A tyrosine on a strand of the target, a DUF695 domain-containing protein from Bacillus sp. FJAT-27916, marks this binding site. With a leucine and an isoleucine, it forms a hydrophobic patch bordered by acidic side chains.

Target sequence: MGEIMNIKPFPIDFTAGITPFFQVDDSERIRFSMSDFQQNPGTLKQVFYHMFDSGENLDCVFISGYETELGVQRERLGLGKLLEITNWKNEKSWNDDLDAYIIYTQVNSLRASEIYRYFLKLMRGHMPLYICFYNEEYLVYVNNDVLDILSAESKITLLKKRFDELYDKFHAQ

Starting minibinder, 63 residues: GLTVAEAIKIAVEIAIPFLEKDIEENKKDRKGKSEKRPLSARFLFLRFRKRVKDATKEILANN

In silico complex, binder last:
């Protein structure tokens, strides 16, 4: 397994067939509904900037394409129109179920304020991809339906306390 | 026995219901019921292709 896909310090495997939320204990995760943010967009801002300063740099990893015996094919991501991507590297992982390599791309040093604007686009229906954003303390998996945060138990406890009226308690058992 | 082309036709018919199930399971649920990594349409087609390939091999081996 390559370094891009094994996102340290988080105990997850991004190549697994399940999303990051389901790879950690309840004490290390919290889920928000994107539909709740659509109703109260200021709350998305509060959640995002609880974790990150606007000038802080984050990394991301996403699925960018696949490779078969016929060659490499890239997904149409639209991501470069939304984020200033100045560096990137790829790794591929064989997937028996697909009979293909899946290509994962890492981008370093994205500004948190750019990522916040990307989250606003997702909230408004921009086409999602399989993507996460992270620093040393938080990993965020996001699409049109959920915003999942993984972190140390103490950080998750603070998030659950601060956002007690907002986070999804369906999976908090 | 069966030709390769005949086996592929049978394999496709066998695989179609699985593709339909994959498409249905891959639809988003606002409550986050799916634990599975969502797949783009291209990846769903790759899975379908794999199922046809595997079924073709099985049909040819048994006939």
């Amino acid at each position: 397994m390559g370094e891009i896909m094994n996102i340290k310090p988080f105990p997850i495997d991004f190549t697994a067939g399940i999303t990051p939320f389901f790879q950690v204990d309840d004490s290390e995760r919290i889920r928000f509904s994107m539909s709740d943010f659509q109703q109260n967009p200021g709350t998305l801002k509060q959640v995002f900037y609880h974790m990150f300063d606007s000038g802080e740099n984050l990394d991301c990893v996403f699925i960018s394409g696949y490779e078969t015996e016929l060659g490499v094919q890239r997904e149409r991501l639209g991501l470069g129109k939304l984020l200033e991507i100045t560096n990137w590297k790829n790794e591929k992982s064989w997937n028996d179920d697909l009979d293909a390599y899946i290509i994962y791309t890492q981008v370093n040093s994205l500004r948190a304020s750019e990522i916040y604007r990307y989250f606003l686009k997702l909230m408004r229906g921009h086409m999602p991809l399989y993507i996460c954003f992270y620093n040393e303390e938080y990993l965020v998996y996001v699409n049109n339906d959920v915003l999942d945060i993984l972190s140390a138990e103490s950080k998750i406890t603070l998030l659950k306390k601060r956002f007690d009226e907002l986070y999804d308690k369906f999976h908090a058992q | 026995g069966l030709t390769v082309a005949e086996a592929i036709k049978i394999a496709v018919e066998i695989a179609i219901p699985f593709l339909e199930k994959d498409i249905e399971e891959n639809k988003k649920d606002r409550k986050g019921k799916s634990e599975k990594r969502p797949l783009s349409a291209r990846f769903l087609f790759l899975r379908f292709r794999k199922r046809v390939k595997d079924a073709t091999k099985e049909i040819l081996a048994n006939n």

Every effect reported here reflects a model's judgment of the interface, so structures and outcomes alike are computed, not measured.

The binder's second helix lies across that tyrosine, Tyr66, and its companions Leu98 and Ile63, while offering basic side chains to target Glu69, Asp97 and Asp99. The binder loop before this helix forms backbone hydrogen bonds with target Gly17 and Thr19. Each design makes one swap in the parent, the best design so far.

## Design 1: L46T

L46T, in the second helix, ranks far worse than the start. Leu46 rests against target Tyr66 and Leu98, and the shorter, polar threonine probably cannot cover them. The variant has no reliable pose to confirm this.

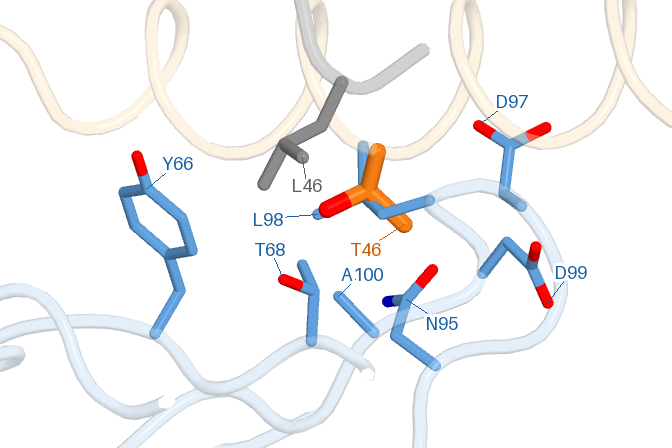
L46T laid onto the parent's pose near target Tyr66 and Leu98, with the old side chain gray, the new one orange and target residues blue. These views use one predicted model apiece and draw its polar contacts as dashes; the description keeps to bonds found in a majority of the models.

## Design 2: E35N

With E35N, in the loop, the modelled interface improves. Asparagine keeps glutamate's backbone bond to target Thr19 and its contact with Phe22, and adds packing against Ile18. Binder Phe43 also gains contact with target Glu75. A neutral amide may suit the nonpolar Ile18 and Phe22 better than a charge does. This design becomes the parent.

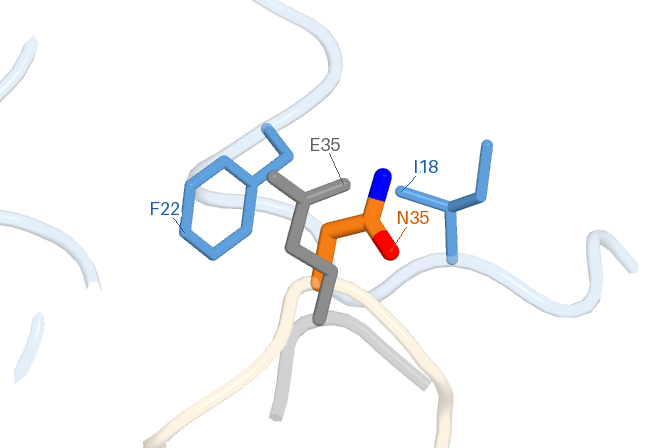
E35N beside target Ile18 and Phe22.

## Design 3: N35K

N35K gives a predicted loss. Lysine retains asparagine's contacts with target Ile18, Thr19 and Phe22, so these do not explain it. Among several distant shifts, binder Phe43 leaves target Ile63 and Glu75, which may contribute. Asn35 stays.

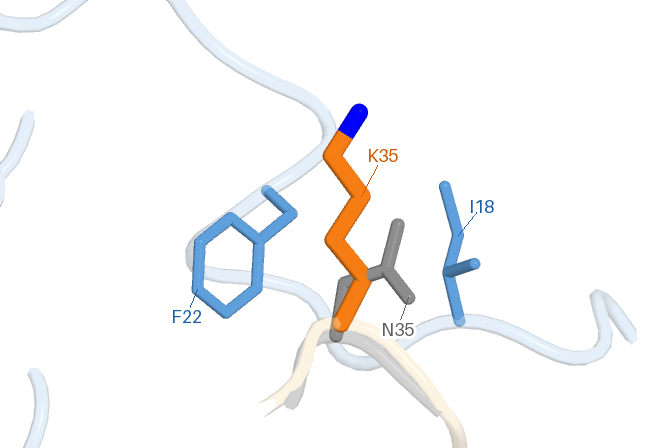
N35K beside target Ile18 and Phe22.

## Design 4: L46W

Computed binding goes down sharply with L46W. Tryptophan gives up leucine's place on target Tyr66 and Leu98, instead hydrogen bonding to Thr68 and lying against Leu70 and Gln73. Binder Arg42 also loses target Tyr66, and binder Phe43 loses target Ile63. The indole seems too large for the original spot, and its new contacts do not compensate.

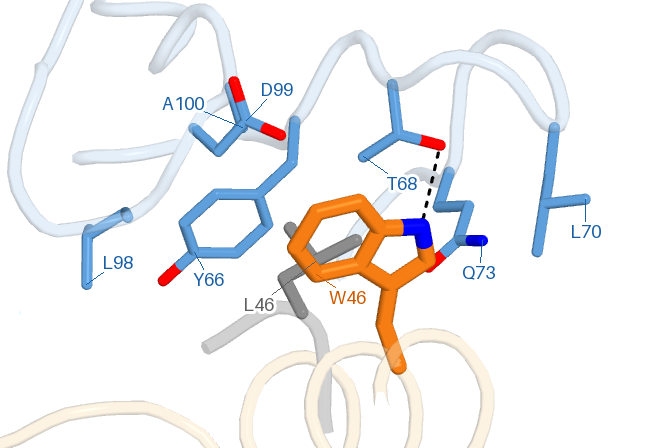
L46W among target Tyr66, Thr68, Leu70, Gln73 and Leu98.

## Design 5: K50R

K50R, in the second helix, brings a large predicted loss. Arginine touches target Asp99 as lysine does and adds a hydrogen bond to the Asp96 backbone. Elsewhere, binder Arg42 loses its bond to the backbone of target Arg74, while binder Arg47 forms a salt bridge with target Asp97. These mixed changes do not account for so steep a drop, but conserving charge is evidently not enough.

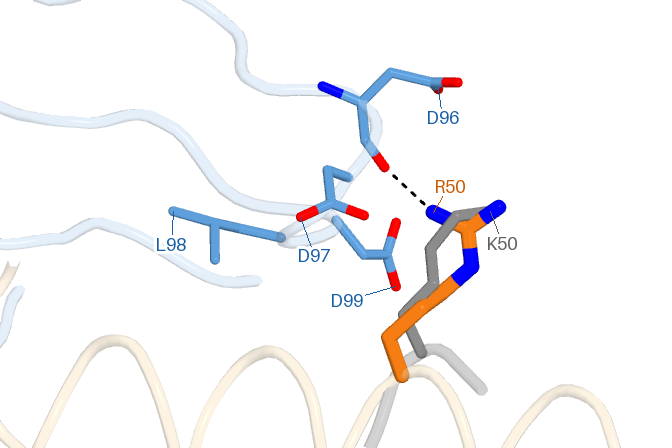
K50R near target Asp96 and Asp99.

## Design 6: K31D

K31D, in the first helix, ranks worse. Lys31 only grazes target Asp145 and Val146, and aspartate grazes Asp145 alone. Repulsion between the two carboxylates is a plausible cause, since charges interact without close packing.

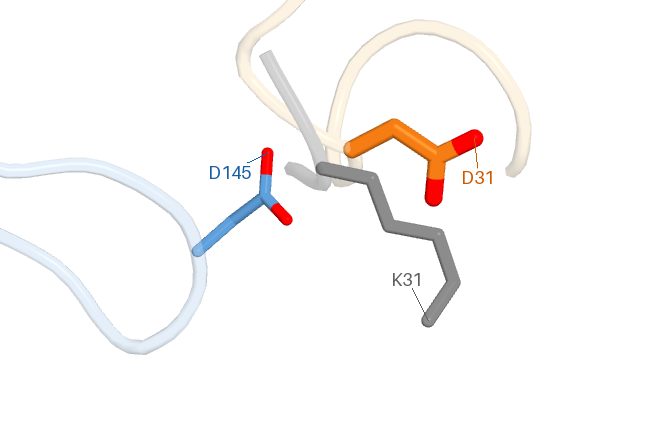
K31D near target Asp145.

## Design 7: K31R

K31R leaves computed binding essentially unchanged. Arginine brushes target Asp145 and Val146 just as lightly as lysine, suggesting that either positive side chain is acceptable near this acid. The parent keeps Lys31.

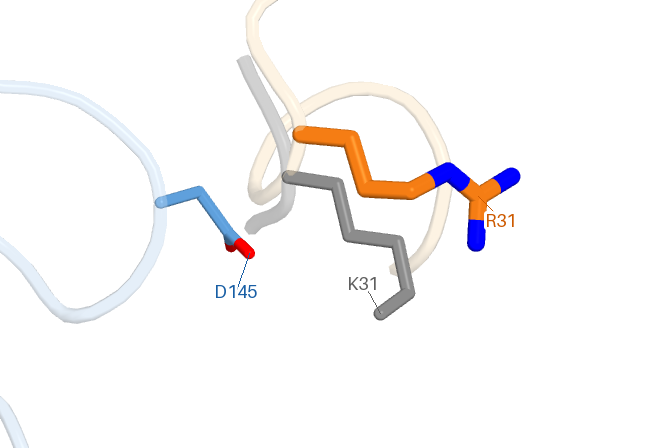
K31R near target Asp145.

## Design 8: F43Y

F43Y, in the second helix, ranks about level with the parent. Phenylalanine contacts target Ile63, Tyr66, Glu75, Leu98 and Ile102, whereas tyrosine keeps only Tyr66 and Leu98. New contacts nearby, including a hydrogen bond from binder Ser40 to target Tyr66, may offset the lost packing. The swap is not carried forward.

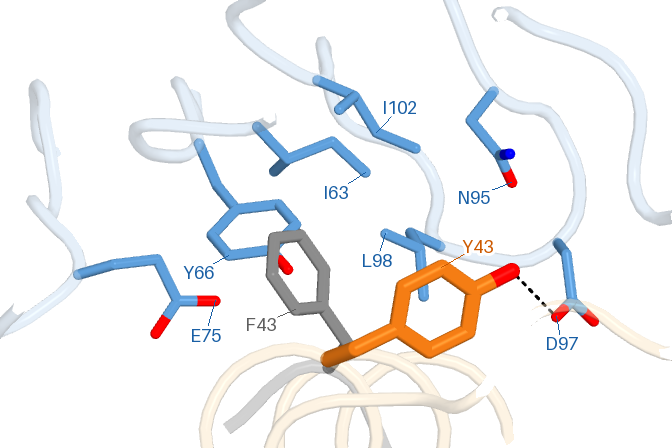
F43Y among target Ile63, Tyr66, Glu75, Leu98 and Ile102.

## Design 9: K53H

The modelled interface deteriorates with K53H, farther along the second helix. Lys53 forms a salt bridge with target Asp99, while histidine finds no lasting partner. Shorter and mostly uncharged, it probably lacks both the reach and the attraction.

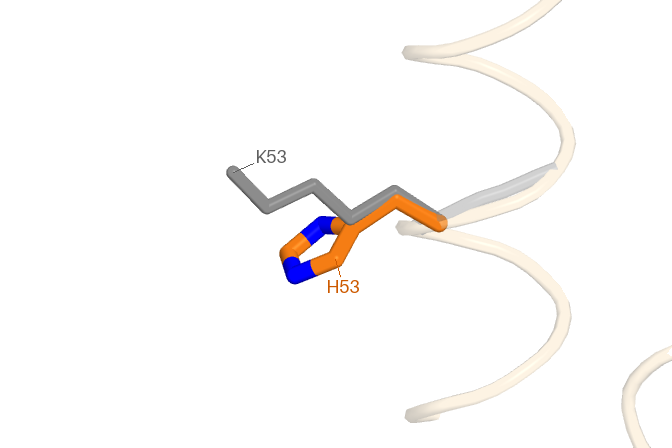
K53H with the old binder laid onto the new pose and no target residue close enough to draw.

## Design 10: R47V

R47V, also in the second helix, ranks far worse. Arg47 makes only glancing contact with target Asp97 and Leu98 in the parent, although it forms a salt bridge with Asp97 in several other designs. The valine variant cannot be placed with confidence. Losing a long, positive side chain near that acid may matter more than the parent's contacts suggest.

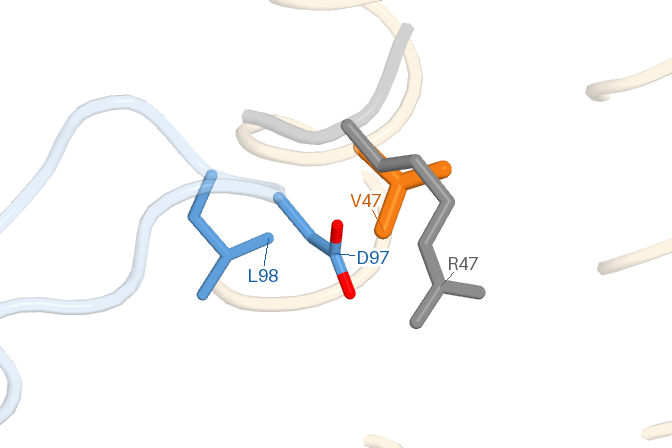
R47V near target Asp97 and Leu98.

## Design 11: R37S

Computed binding goes down with the loop swap R37S. Like arginine, serine bonds to the backbone of target Gly17 and lies against Tyr130. It adds hydrogen bonds to Gly17, Ile18 and Tyr130, but loses the one to Tyr104. Arginine's reach or charge appears to be worth more than these added bonds.

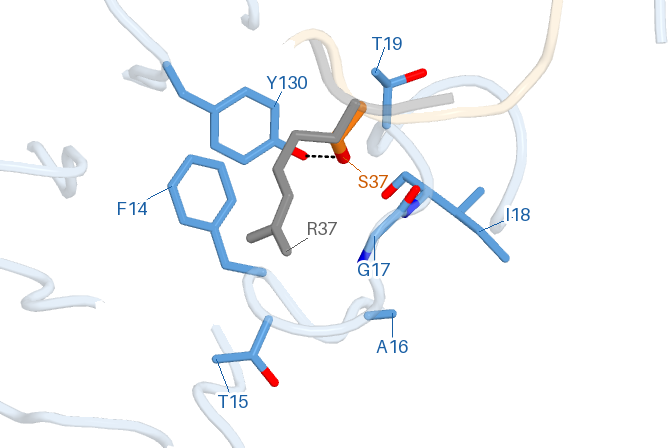
R37S beside target Gly17, Ile18 and Tyr130.

## Design 12: L46F

A large predicted loss follows L46F. The model settles on no trustworthy arrangement, so phenylalanine's contacts are unknown. Together with the threonine and tryptophan results, this suggests that the space by target Tyr66 and Leu98 selects for leucine's size and shape as well as its hydrophobicity.

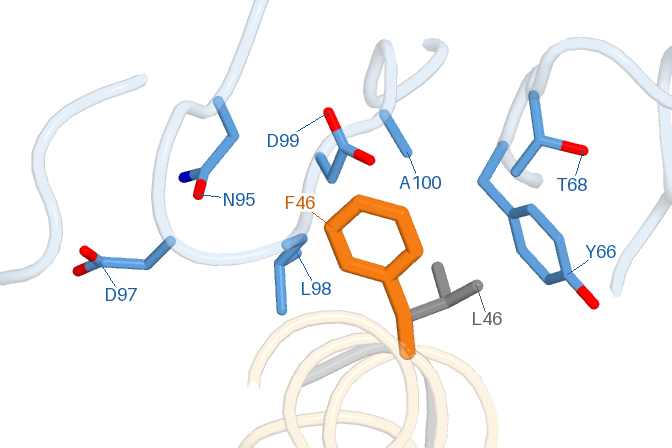
L46F laid onto the parent's pose near target Tyr66 and Leu98.

## Design 13: R37Y

With R37Y, the modelled interface deteriorates markedly. Tyrosine still touches target Gly17 and Tyr130 and reaches Ile63, but arginine's hydrogen bonds to Gly17 and Tyr104 both disappear. Binder Pro38 also comes away from target Tyr130, so the rigid ring may be displacing the loop.

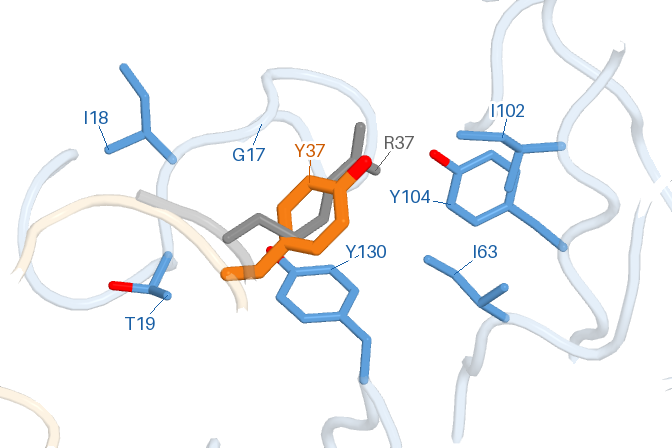
R37Y among target Gly17, Ile63, Tyr104 and Tyr130.

## Design 14: F43L

F43L yields a predicted gain. Leucine keeps phenylalanine's contacts with target Ile63, Tyr66 and Leu98 and drops those with Glu75 and Ile102. Binder Arg42 now meets target Glu75 and binder Arg47 pairs with target Asp97, although binder Leu46 loses target Leu98. A smaller side chain may let the helix settle more favorably. This design, which retains Asn35, is the new parent.

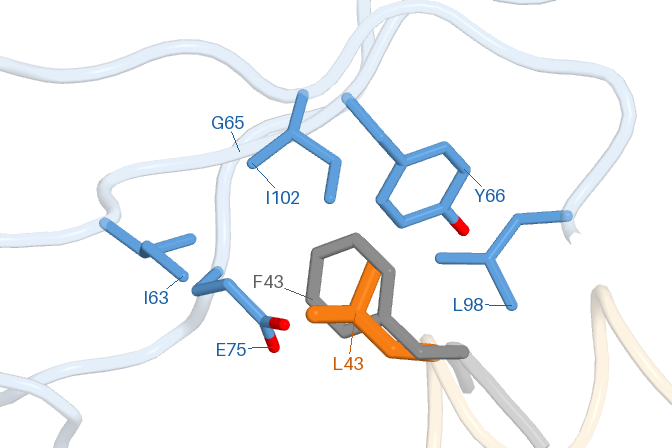
F43L among target Ile63, Tyr66 and Leu98.

## Design 15: R37D

R37D ranks far worse than the new parent. Aspartate preserves the backbone bond to target Gly17 and the packing against Tyr130, but not the bond to Tyr104. Serine loses that bond too, at less cost in the earlier parent, so negative charge probably adds a penalty here.

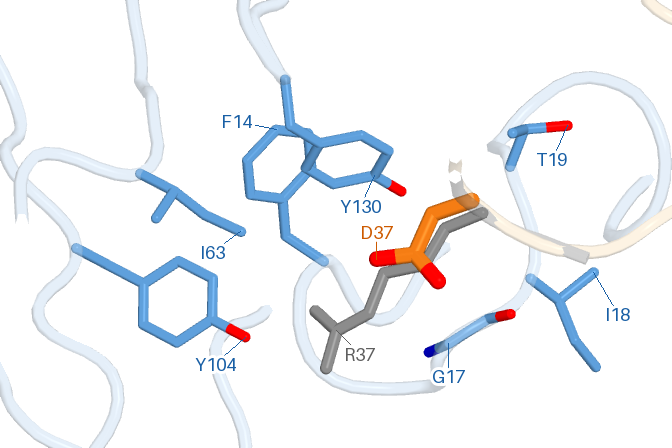
R37D near target Gly17, Tyr104 and Tyr130.

## Design 16: K33E

Computed binding goes up with K33E, in the loop. Lys33 scarcely reaches target Ala172, and glutamate has no persistent contact with the target, so the contacts leave this gain unexplained. The swap is kept.

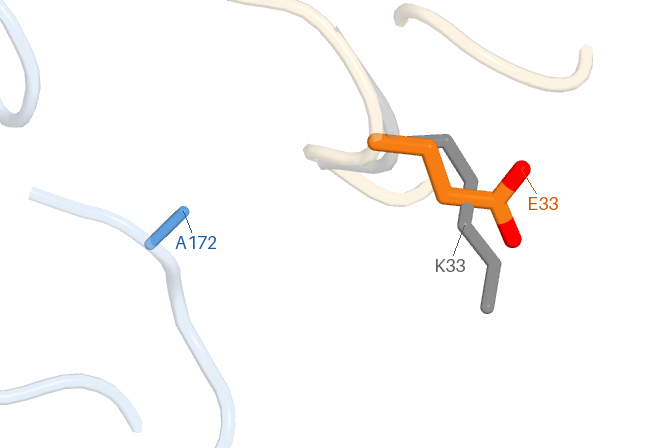
K33E near target Ala172.

## What the predictions favor

The best design combines E35N, F43L and K33E. It ranks far better than the start, and its interface is predicted with confidence.

Final sequence: GLTVAEAIKIAVEIAIPFLEKDIEENKKDRKGESNKRPLSARLLFLRFRKRVKDATKEILANN

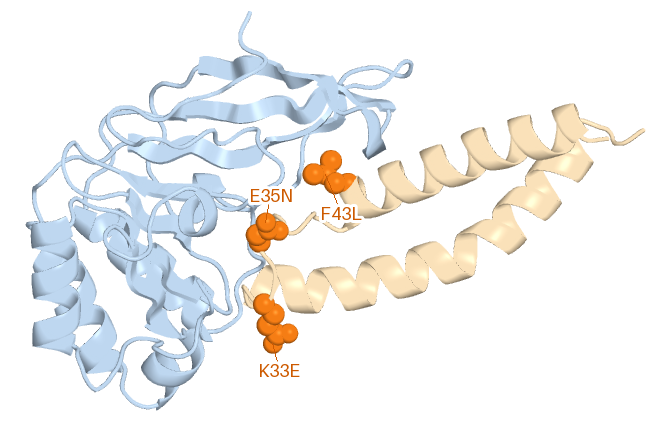
The final complex, with the target pale blue, the binder pale orange and the side chains from K33E, E35N and F43L as orange spheres.

The predictions favor a helix that sets leucines at binder positions 43 and 46 against target Tyr66 and Leu98, contacts that both make in the final model. Position 43 tolerates an aromatic ring, whereas position 46 accepts neither the rings tried nor threonine. Around this core, the target's acidic rim is best met by long, basic side chains: binder Arg47, Lys53 and, specifically, lysine at position 50. Binder Arg42 and Arg49 also make close contacts, but remain untested.

In the binder loop, the models prefer backbone pairing with target Gly17 and Thr19, a neutral asparagine at position 35, and an arginine at 37 that reaches target Tyr104. Glutamate is favored at 33, for unclear reasons. They disfavor aspartate at binder positions 31 and 37, a short or aromatic replacement for Arg37, and swaps that strip positive charge from the helix where it faces target Asp97 and Asp99.